The target is a bacterial aspartyl protease, or possibly one domain of it.

Target sequence: MDDVGLLRTTIEVQNWELRGPRRELREALVDTGSEYTWIPRRVLEELEIVAQRLQSFEVADGRHIERHIGYALIRVAGMEAPDLVVFAEPGDMTLLGAHSLEGLNLKLDPIRRELIPAGPVITASA

Starting nanobody, numbered sequentially like the target: QVQLVESGGALVQPGGSLRLSCAASGFTPGISVDRWYRQAPGKEREWVAGILSIADYEKYEDSVKGRFTISRDDARNTVYLQMNSLKPEDTAVYYCAKIVFIPLEERTEYWGQGTQVTVSS

Co-folded model of the target and the binder:
Amino acid sequence: MDDVGLLRTTIEVQNWELRGPRRELREALVDTGSEYTWIPRRVLEELEIVAQRLQSFEVADGRHIERHIGYALIRVAGMEAPDLVVFAEPGDMTLLGAHSLEGLNLKLDPIRRELIPAGPVITASA
Amino acid sequence: QVQLVESGGALVQPGGSLRLSCAASGFTPGISVDRWYRQAPGKEREWVAGILSIADYEKYEDSVKGRFTISRDDARNTVYLQMNSLKPEDTAVYYCAKIVFIPLEERTEYWGQGTQVTVSS
């Protein structure tokens, strides 16, 4: 725990077609300041996840970079949902982003530094 | 109660077309993955096509690409498989399957009972 104030978690990634293996990524950084989840391109390609389009991102130093995006099934802390993922290049971090946390109904507990359920489930039976 | 009901299977000549329907009832609207599978006599069930609700993103098994189209009608809670240029090797029982991702719940996969498609001259 050399990164004081940072939370890392294990995520599992799978092709959303529910074919093929789940791939475990340990030490993904939980980053609520990042909208999207970033997964190494190598991992996504090994899972046969197809790049859908190129999207522009603004990084912390103000530069604009382009990365491919696609869709994957994300599992974290026993919760699972499909979400948009960014094909991370070498040198990019592996990040668990805010959009994935929302879809998984998880939030960061800032005191305990852990992922917890985000609260009451609003979508009951119709 | 949650149900998936396929319909539209029939006997058709080679080169013909059919549209299968998968009507869903009892599901709460949400992020879903809907898929079509088929099982020919003496063979294992195989994946045919899938659609991811959050992007209407479609994927197809190679042997049906260009001939089959999966689609959704949210207002009718129905998923379709349009099958064109049918071949005898498309003969099978076709099943729809649905997963809806609900917060705080383990995913549950639901299956229909199947509809028979026969392509024969």

Every structure and binding outcome here is a prediction, and none has been measured.

## Round 1: F101I

F101I shortens a CDR3 residue whose ring lies against target L73, E80, A81 and P82. When the edit is modeled, the complex is destabilized, so the starting design remains the baseline. The variant has no reliable binding pose, but a branched isoleucine probably cannot cover this largely nonpolar patch as a flat ring does.

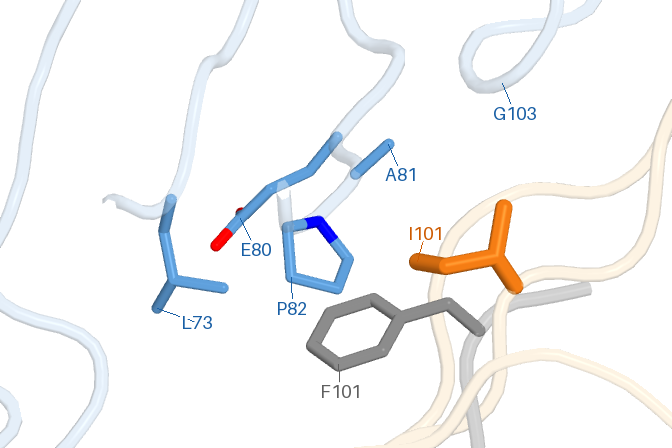
F101I, with the old side chain in gray, the new one in orange, and target L73, E80, A81 and P82 in blue. Here and below, any dashes link polar atoms that lie close in one sampled model; the text goes by what most predictions agree on, which may be fewer bonds.

## Round 2: A55W

In CDR2, A55W puts tryptophan where a methyl group touches target Y71. The predicted outcome is a loss of affinity, and A55 stays. The new contacts are uncertain, though there may be too little room for an indole beside that tyrosine.

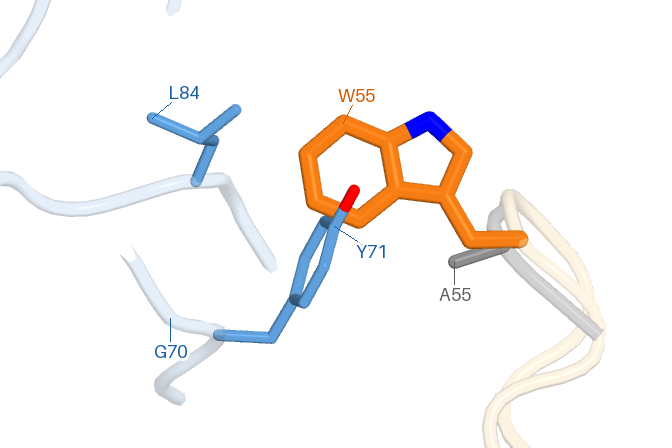
A55W laid onto the baseline pose, near target G70, Y71 and L84.

## Round 3: V33D

V33D places an acid in CDR1, where valine rests against target W16. Predicted affinity worsens sharply, and the edit is dropped. No dependable pose emerges. Burying a carboxylate against tryptophan would likely strip away its water without supplying a charged partner.

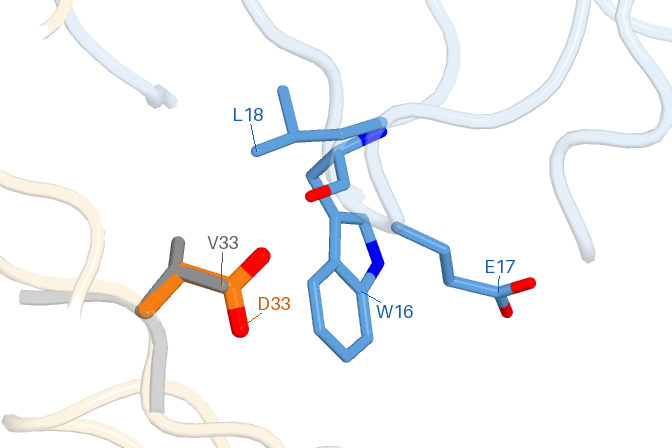
V33D laid onto the baseline pose, near target W16, E17 and L18.

## Round 4: L52N

L52N changes the CDR2 leucine that spans target W16, Y71 and P82. As far as predicted binding goes, it is strongly detrimental, so L52 stays. The variant cannot be placed with confidence. Asparagine branches much like leucine, which suggests that these three rings need a nonpolar partner as well as a matching shape.

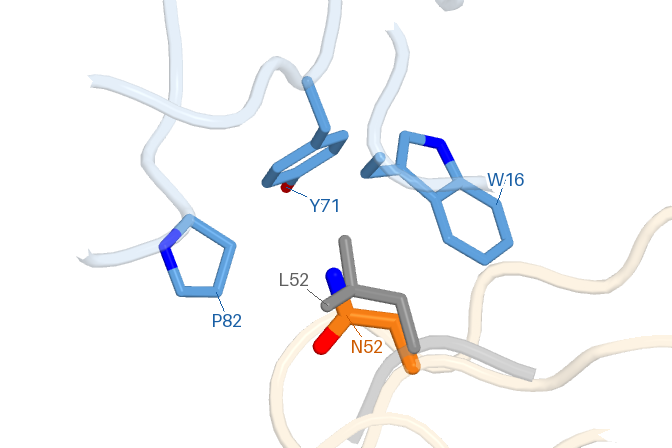
L52N laid onto the baseline pose, among target W16, Y71 and P82.

## Round 5: F101Y

F101Y adds a hydroxyl to the CDR3 ring covering target L73, E80, A81 and P82. The edit is predicted to be unfavorable for binding and is not kept. The pose is unresolved, but aromaticity alone appears insufficient: the hydroxyl may crowd the patch or be buried without a hydrogen bond.

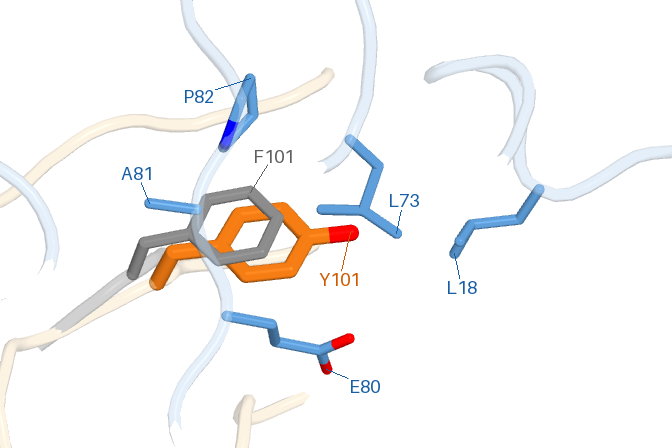
F101Y beside target L18, L73, E80, A81 and P82.

## Round 6: G50W

G50W adds a large side chain at the start of CDR2, where glycine only grazes target W16. The variant's computed affinity sinks below the baseline, and G50 stays. With no trustworthy pose, my guess is that the indole obstructs the approach of the target loop carrying W16.

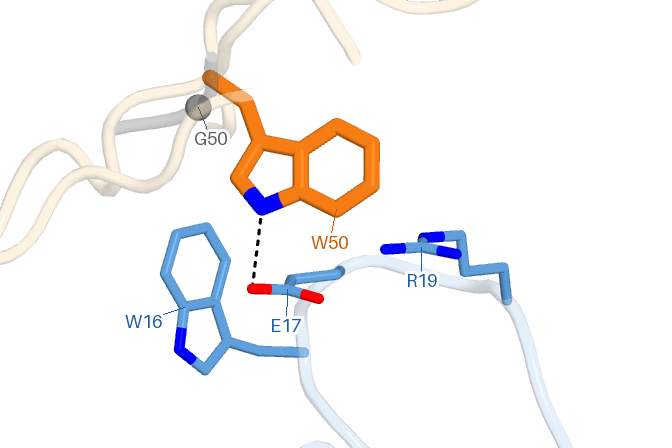
G50W beside target W16, E17 and R19.

## Round 7: P29Y and Y57P

P29Y changes a CDR1 proline with no consistent target contact. Y57P removes a CDR2 tyrosine that touches target W16 and Q52 and hydrogen bonds to the latter. When the pair is modeled, the complex is greatly destabilized, and the baseline holds. There is no reliable pose to inspect. Removing one proline and adding another could reshape both loops, but neither edit can be blamed individually.

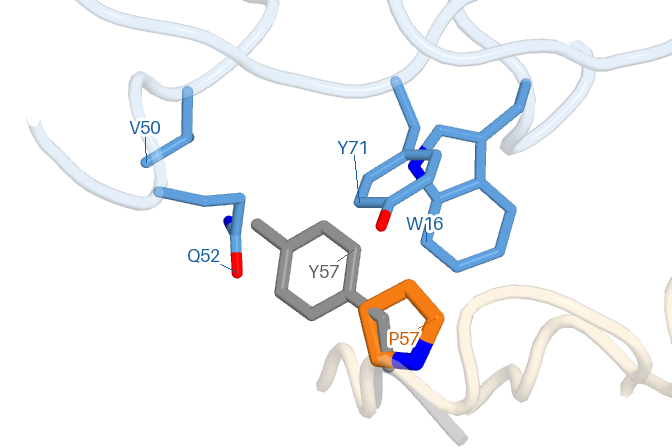
Y57P laid onto the baseline pose, near target W16, V50, Q52 and Y71.

## Round 8: L52R and R107K

L52R puts a charge where leucine meets target W16, Y71 and P82. R107K alters a CDR3 arginine that forms a salt bridge with target E80 and lies near the like charge of target R22. The predicted outcome is a large loss of affinity, and both edits are dropped. The binding geometry is unclear. Charge among those rings is a plausible cause, although lysine might also reach E80 less well.

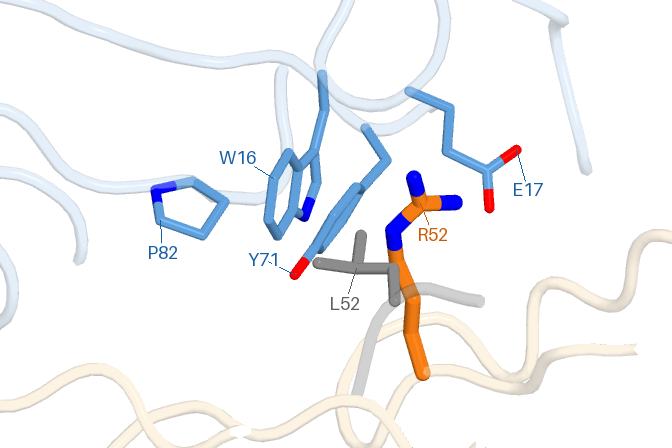
L52R beside target W16, E17, Y71 and P82.

## Round 9: F101L and R107K

Within CDR3, F101L removes the ring on target L73, E80, A81 and P82, while R107K changes the partner of target E80. Predicted affinity worsens greatly, so the baseline is unchanged. No clear pose results. Losing the ring may hurt as it seems to in round 1, but the share due to lysine cannot be separated.

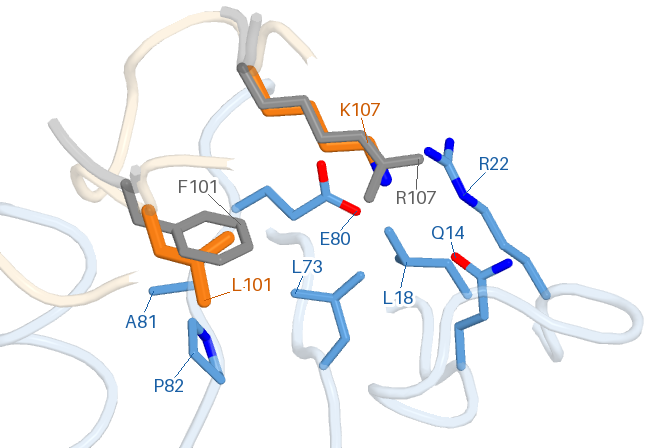
F101L and R107K laid onto the baseline pose, near target L18, R22, L73, E80 and P82.

## Round 10: V33W and F101T

V33W enlarges the CDR1 contact with target W16, and F101T shrinks the CDR3 contact with target L73 and E80 through P82. For predicted binding, the combination is highly detrimental and is discarded. Its placement is uncertain. Crowding at one site, a gap at the other, or both could be responsible.

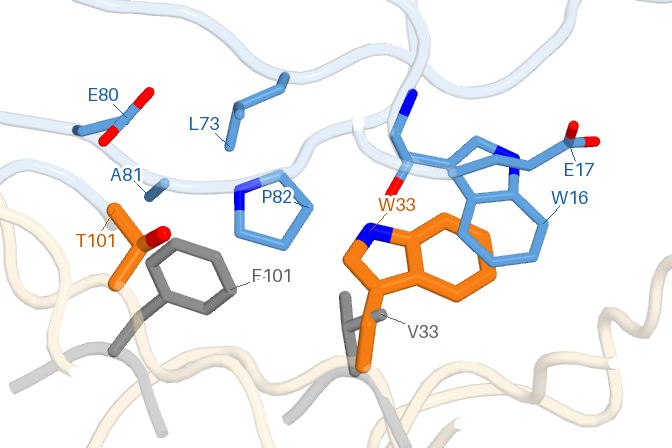
V33W and F101T laid onto the baseline pose, near target W16, L73, E80 and P82.

## Round 11: Y57N

Y57N replaces the CDR2 tyrosine that leans on target W16 and hydrogen bonds to target Q52. The edit is predicted to be favorable for binding and enters the baseline.

N57 still touches W16, while the contacts around target E17 rearrange. Binder K59 loses its salt bridge to E17, binder R35 gains one along with a hydrogen bond to the E17 backbone, and framework W47 also hydrogen bonds to E17. The smaller residue may let the nanobody settle into this richer polar network.

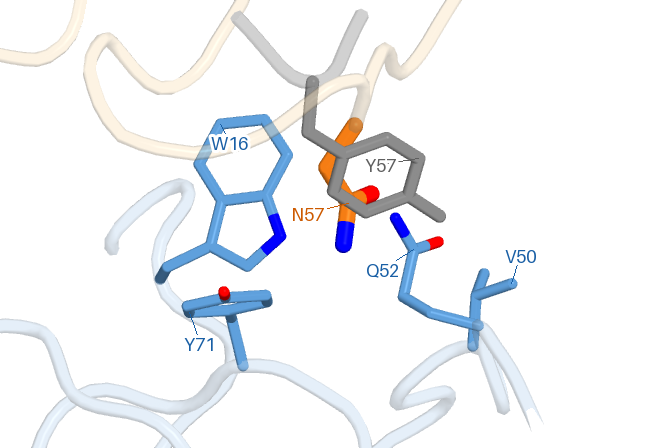
Y57N beside target W16, V50, Q52 and Y71.

## Round 12: N57W

N57W puts a large aromatic where the CDR2 asparagine meets target W16. The variant's expected affinity falls far below the baseline, so N57 stays. No convincing pose is available, but together with round 11 this suggests that bulk fits poorly here.

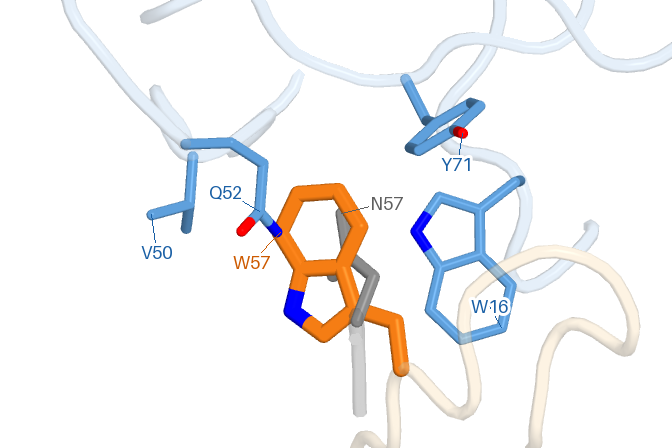
N57W beside target W16, V50, Q52 and Y71.

## Round 13: A55G

A55G removes the CDR2 methyl group touching target Y71. When it is modeled, the complex is stabilized, and G55 is carried forward. Glycine only brushes Y71, but binder N57 now rests against that ring. Extra room or backbone freedom probably lets the loop sit better, consistent with the result for tryptophan in round 2.

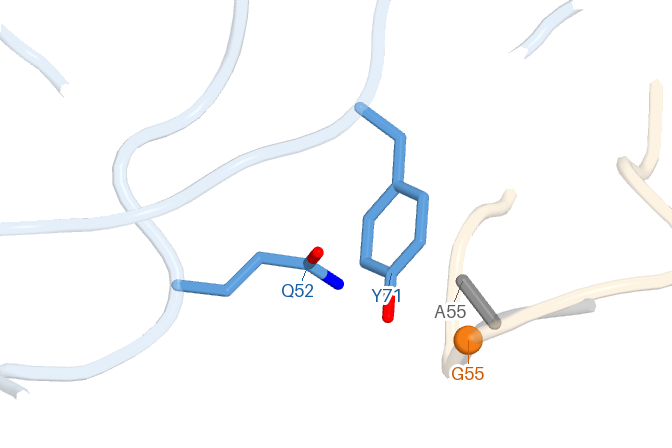
A55G beside target Q52 and Y71.

## Round 14: L52Y

L52Y introduces a ring where the CDR2 leucine nestles among target W16, Y71 and P82. The prediction is a large loss of affinity, and leucine is retained. The new contacts cannot be assigned. Alongside the asparagine and arginine variants, this points to a site selective for both size and nonpolar character.

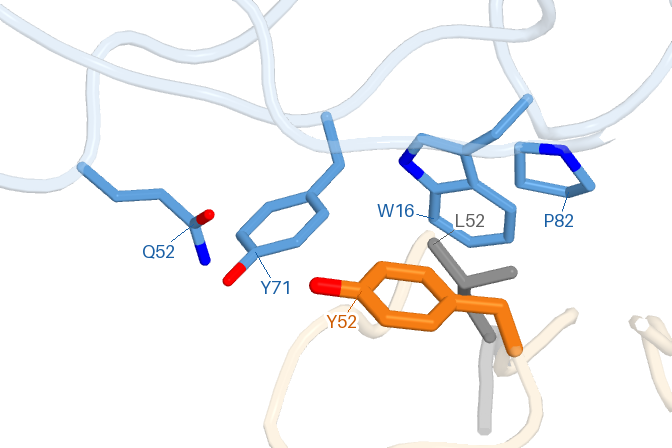
L52Y laid onto the baseline pose, near target W16, Q52, Y71 and P82.

## Round 15: N57P

N57P replaces an asparagine that now touches target W16 and Y71 and hydrogen bonds to target Q52. Predicted affinity improves, and P57 joins the baseline.

Proline keeps both ring contacts, and binder I54 gains one with target D83. The hydrogen bonds to Q52 from binder N57 and the D56 backbone disappear, so compact packing and a restrained loop may matter more. Proline also appears here in round 7, but alongside A55 and Y29, so its effect may depend on the surrounding sequence.

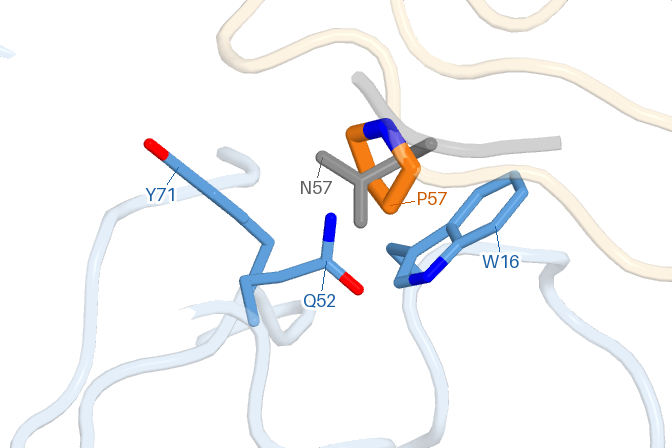
N57P beside target W16, Q52 and Y71.

## Round 16: R35L and P57S

R35L removes the CDR1 arginine holding target E17 through a salt bridge and a backbone hydrogen bond. P57S replaces the proline against target W16 and Y71. As far as modeled binding goes, the pair is detrimental, and neither edit is kept.

L35 touches E17 without either polar bond, and S57 keeps only W16. Binder W47 loses its hydrogen bond to E17, and binder I54 leaves target D83. Binder K59 picks up a salt bridge to E17 and contacts with target E48 and V50, apparently too little to compensate. Either edit could account for the loss.

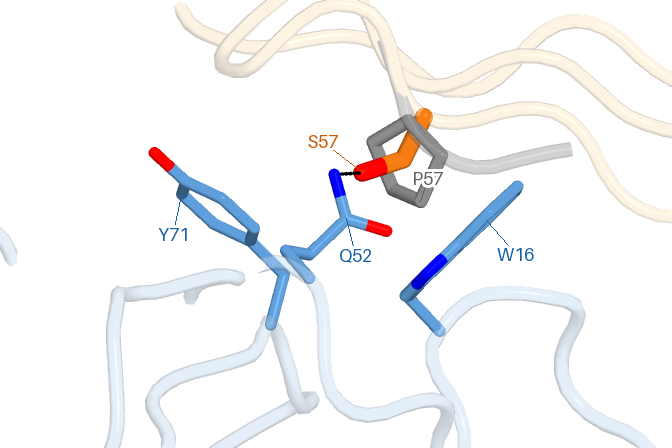
P57S beside target W16, Q52 and Y71.

## Round 17: R107P

R107P removes the CDR3 arginine that touches target L18 and pairs with target E80, close to the target's positive R22 and R75. The edit is predicted to be very unfavorable for binding, so R107 stays. Proline touches E80 but has neither the salt bridge nor the L18 contact. Those losses, perhaps with backbone strain, likely outweigh any relief from charge repulsion.

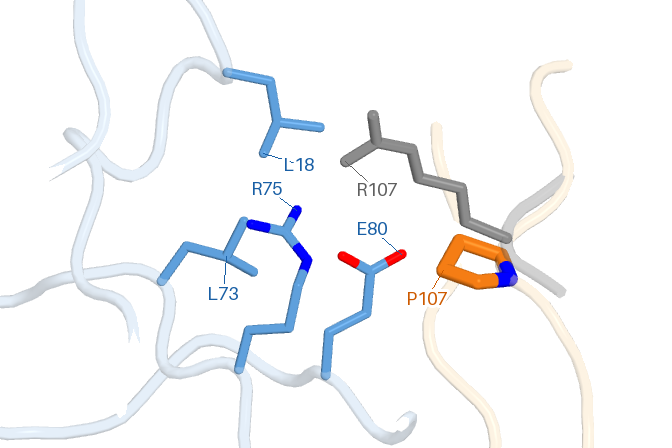
R107P beside target L18, L73, R75 and E80.

## Round 18: P29Y and L104G

P29Y changes a CDR1 proline that now skims target A124, and L104G removes a CDR3 side chain resting on target N105. The variant's predicted affinity rises above the baseline, and both edits are kept.

Y29 lies against target T123, while G104 makes only glancing contact with target M79, L104 and N105. Binder P103 shifts from target V121 to target G103, and binder R107 leaves target L18. The tyrosine contact, a freer CDR3 or both may help, but neither edit is tested alone.

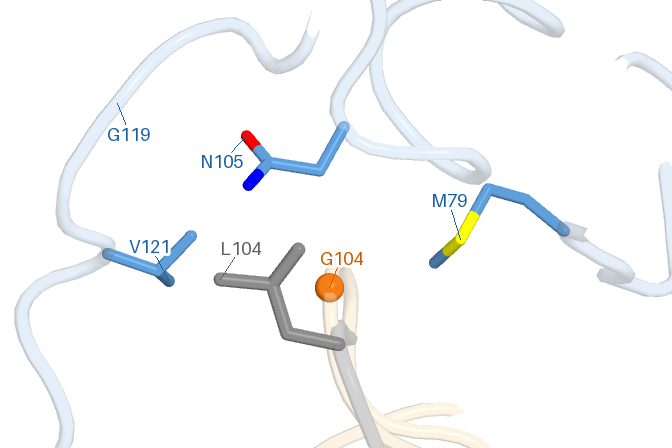
Binder edit L104G beside target M79, N105, G119 and V121.

## The resulting design

The best design carries P29Y, A55G, Y57P and L104G relative to the start. It is predicted to bind far better, and its interface is modeled with confidence.

Final sequence: QVQLVESGGALVQPGGSLRLSCAASGFTYGISVDRWYRQAPGKEREWVAGILSIGDPEKYEDSVKGRFTISRDDARNTVYLQMNSLKPEDTAVYYCAKIVFIPGEERTEYWGQGTQVTVSS

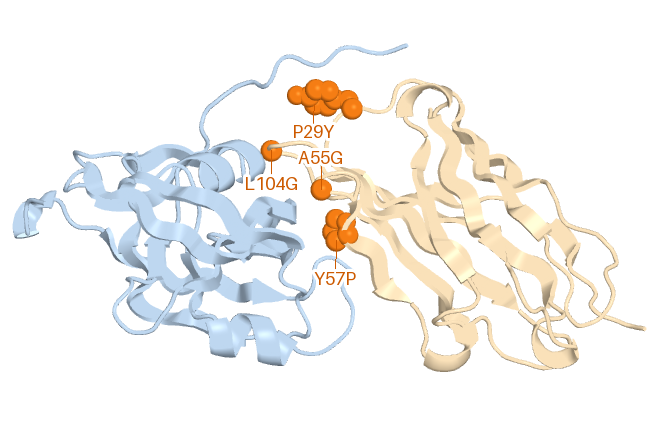
The final complex, with the target in pale blue, the binder in pale orange and side chains that differ from the start as orange spheres.

The predictions favor a closely fitted nonpolar core: binder V33 on target W16, L52 among target W16, Y71 and P82, and F101 across target L18, L73, E80 and P82. Every variant that changes one of these three fares worse. Around that core, they favor arginine at binder 107 to pair with target E80, and probably at binder 35 to hold target E17 with help from framework W47.

In CDR2, the models prefer small or compact residues, with glycine at 50 and 55 and proline at 57. Binder Y29 and G104 are supported only as a pair. The predictions argue against polar residues in the core, large aromatics at binder 50, 52, 55 or 57, and trading the salt bridge to target E80 for a proline.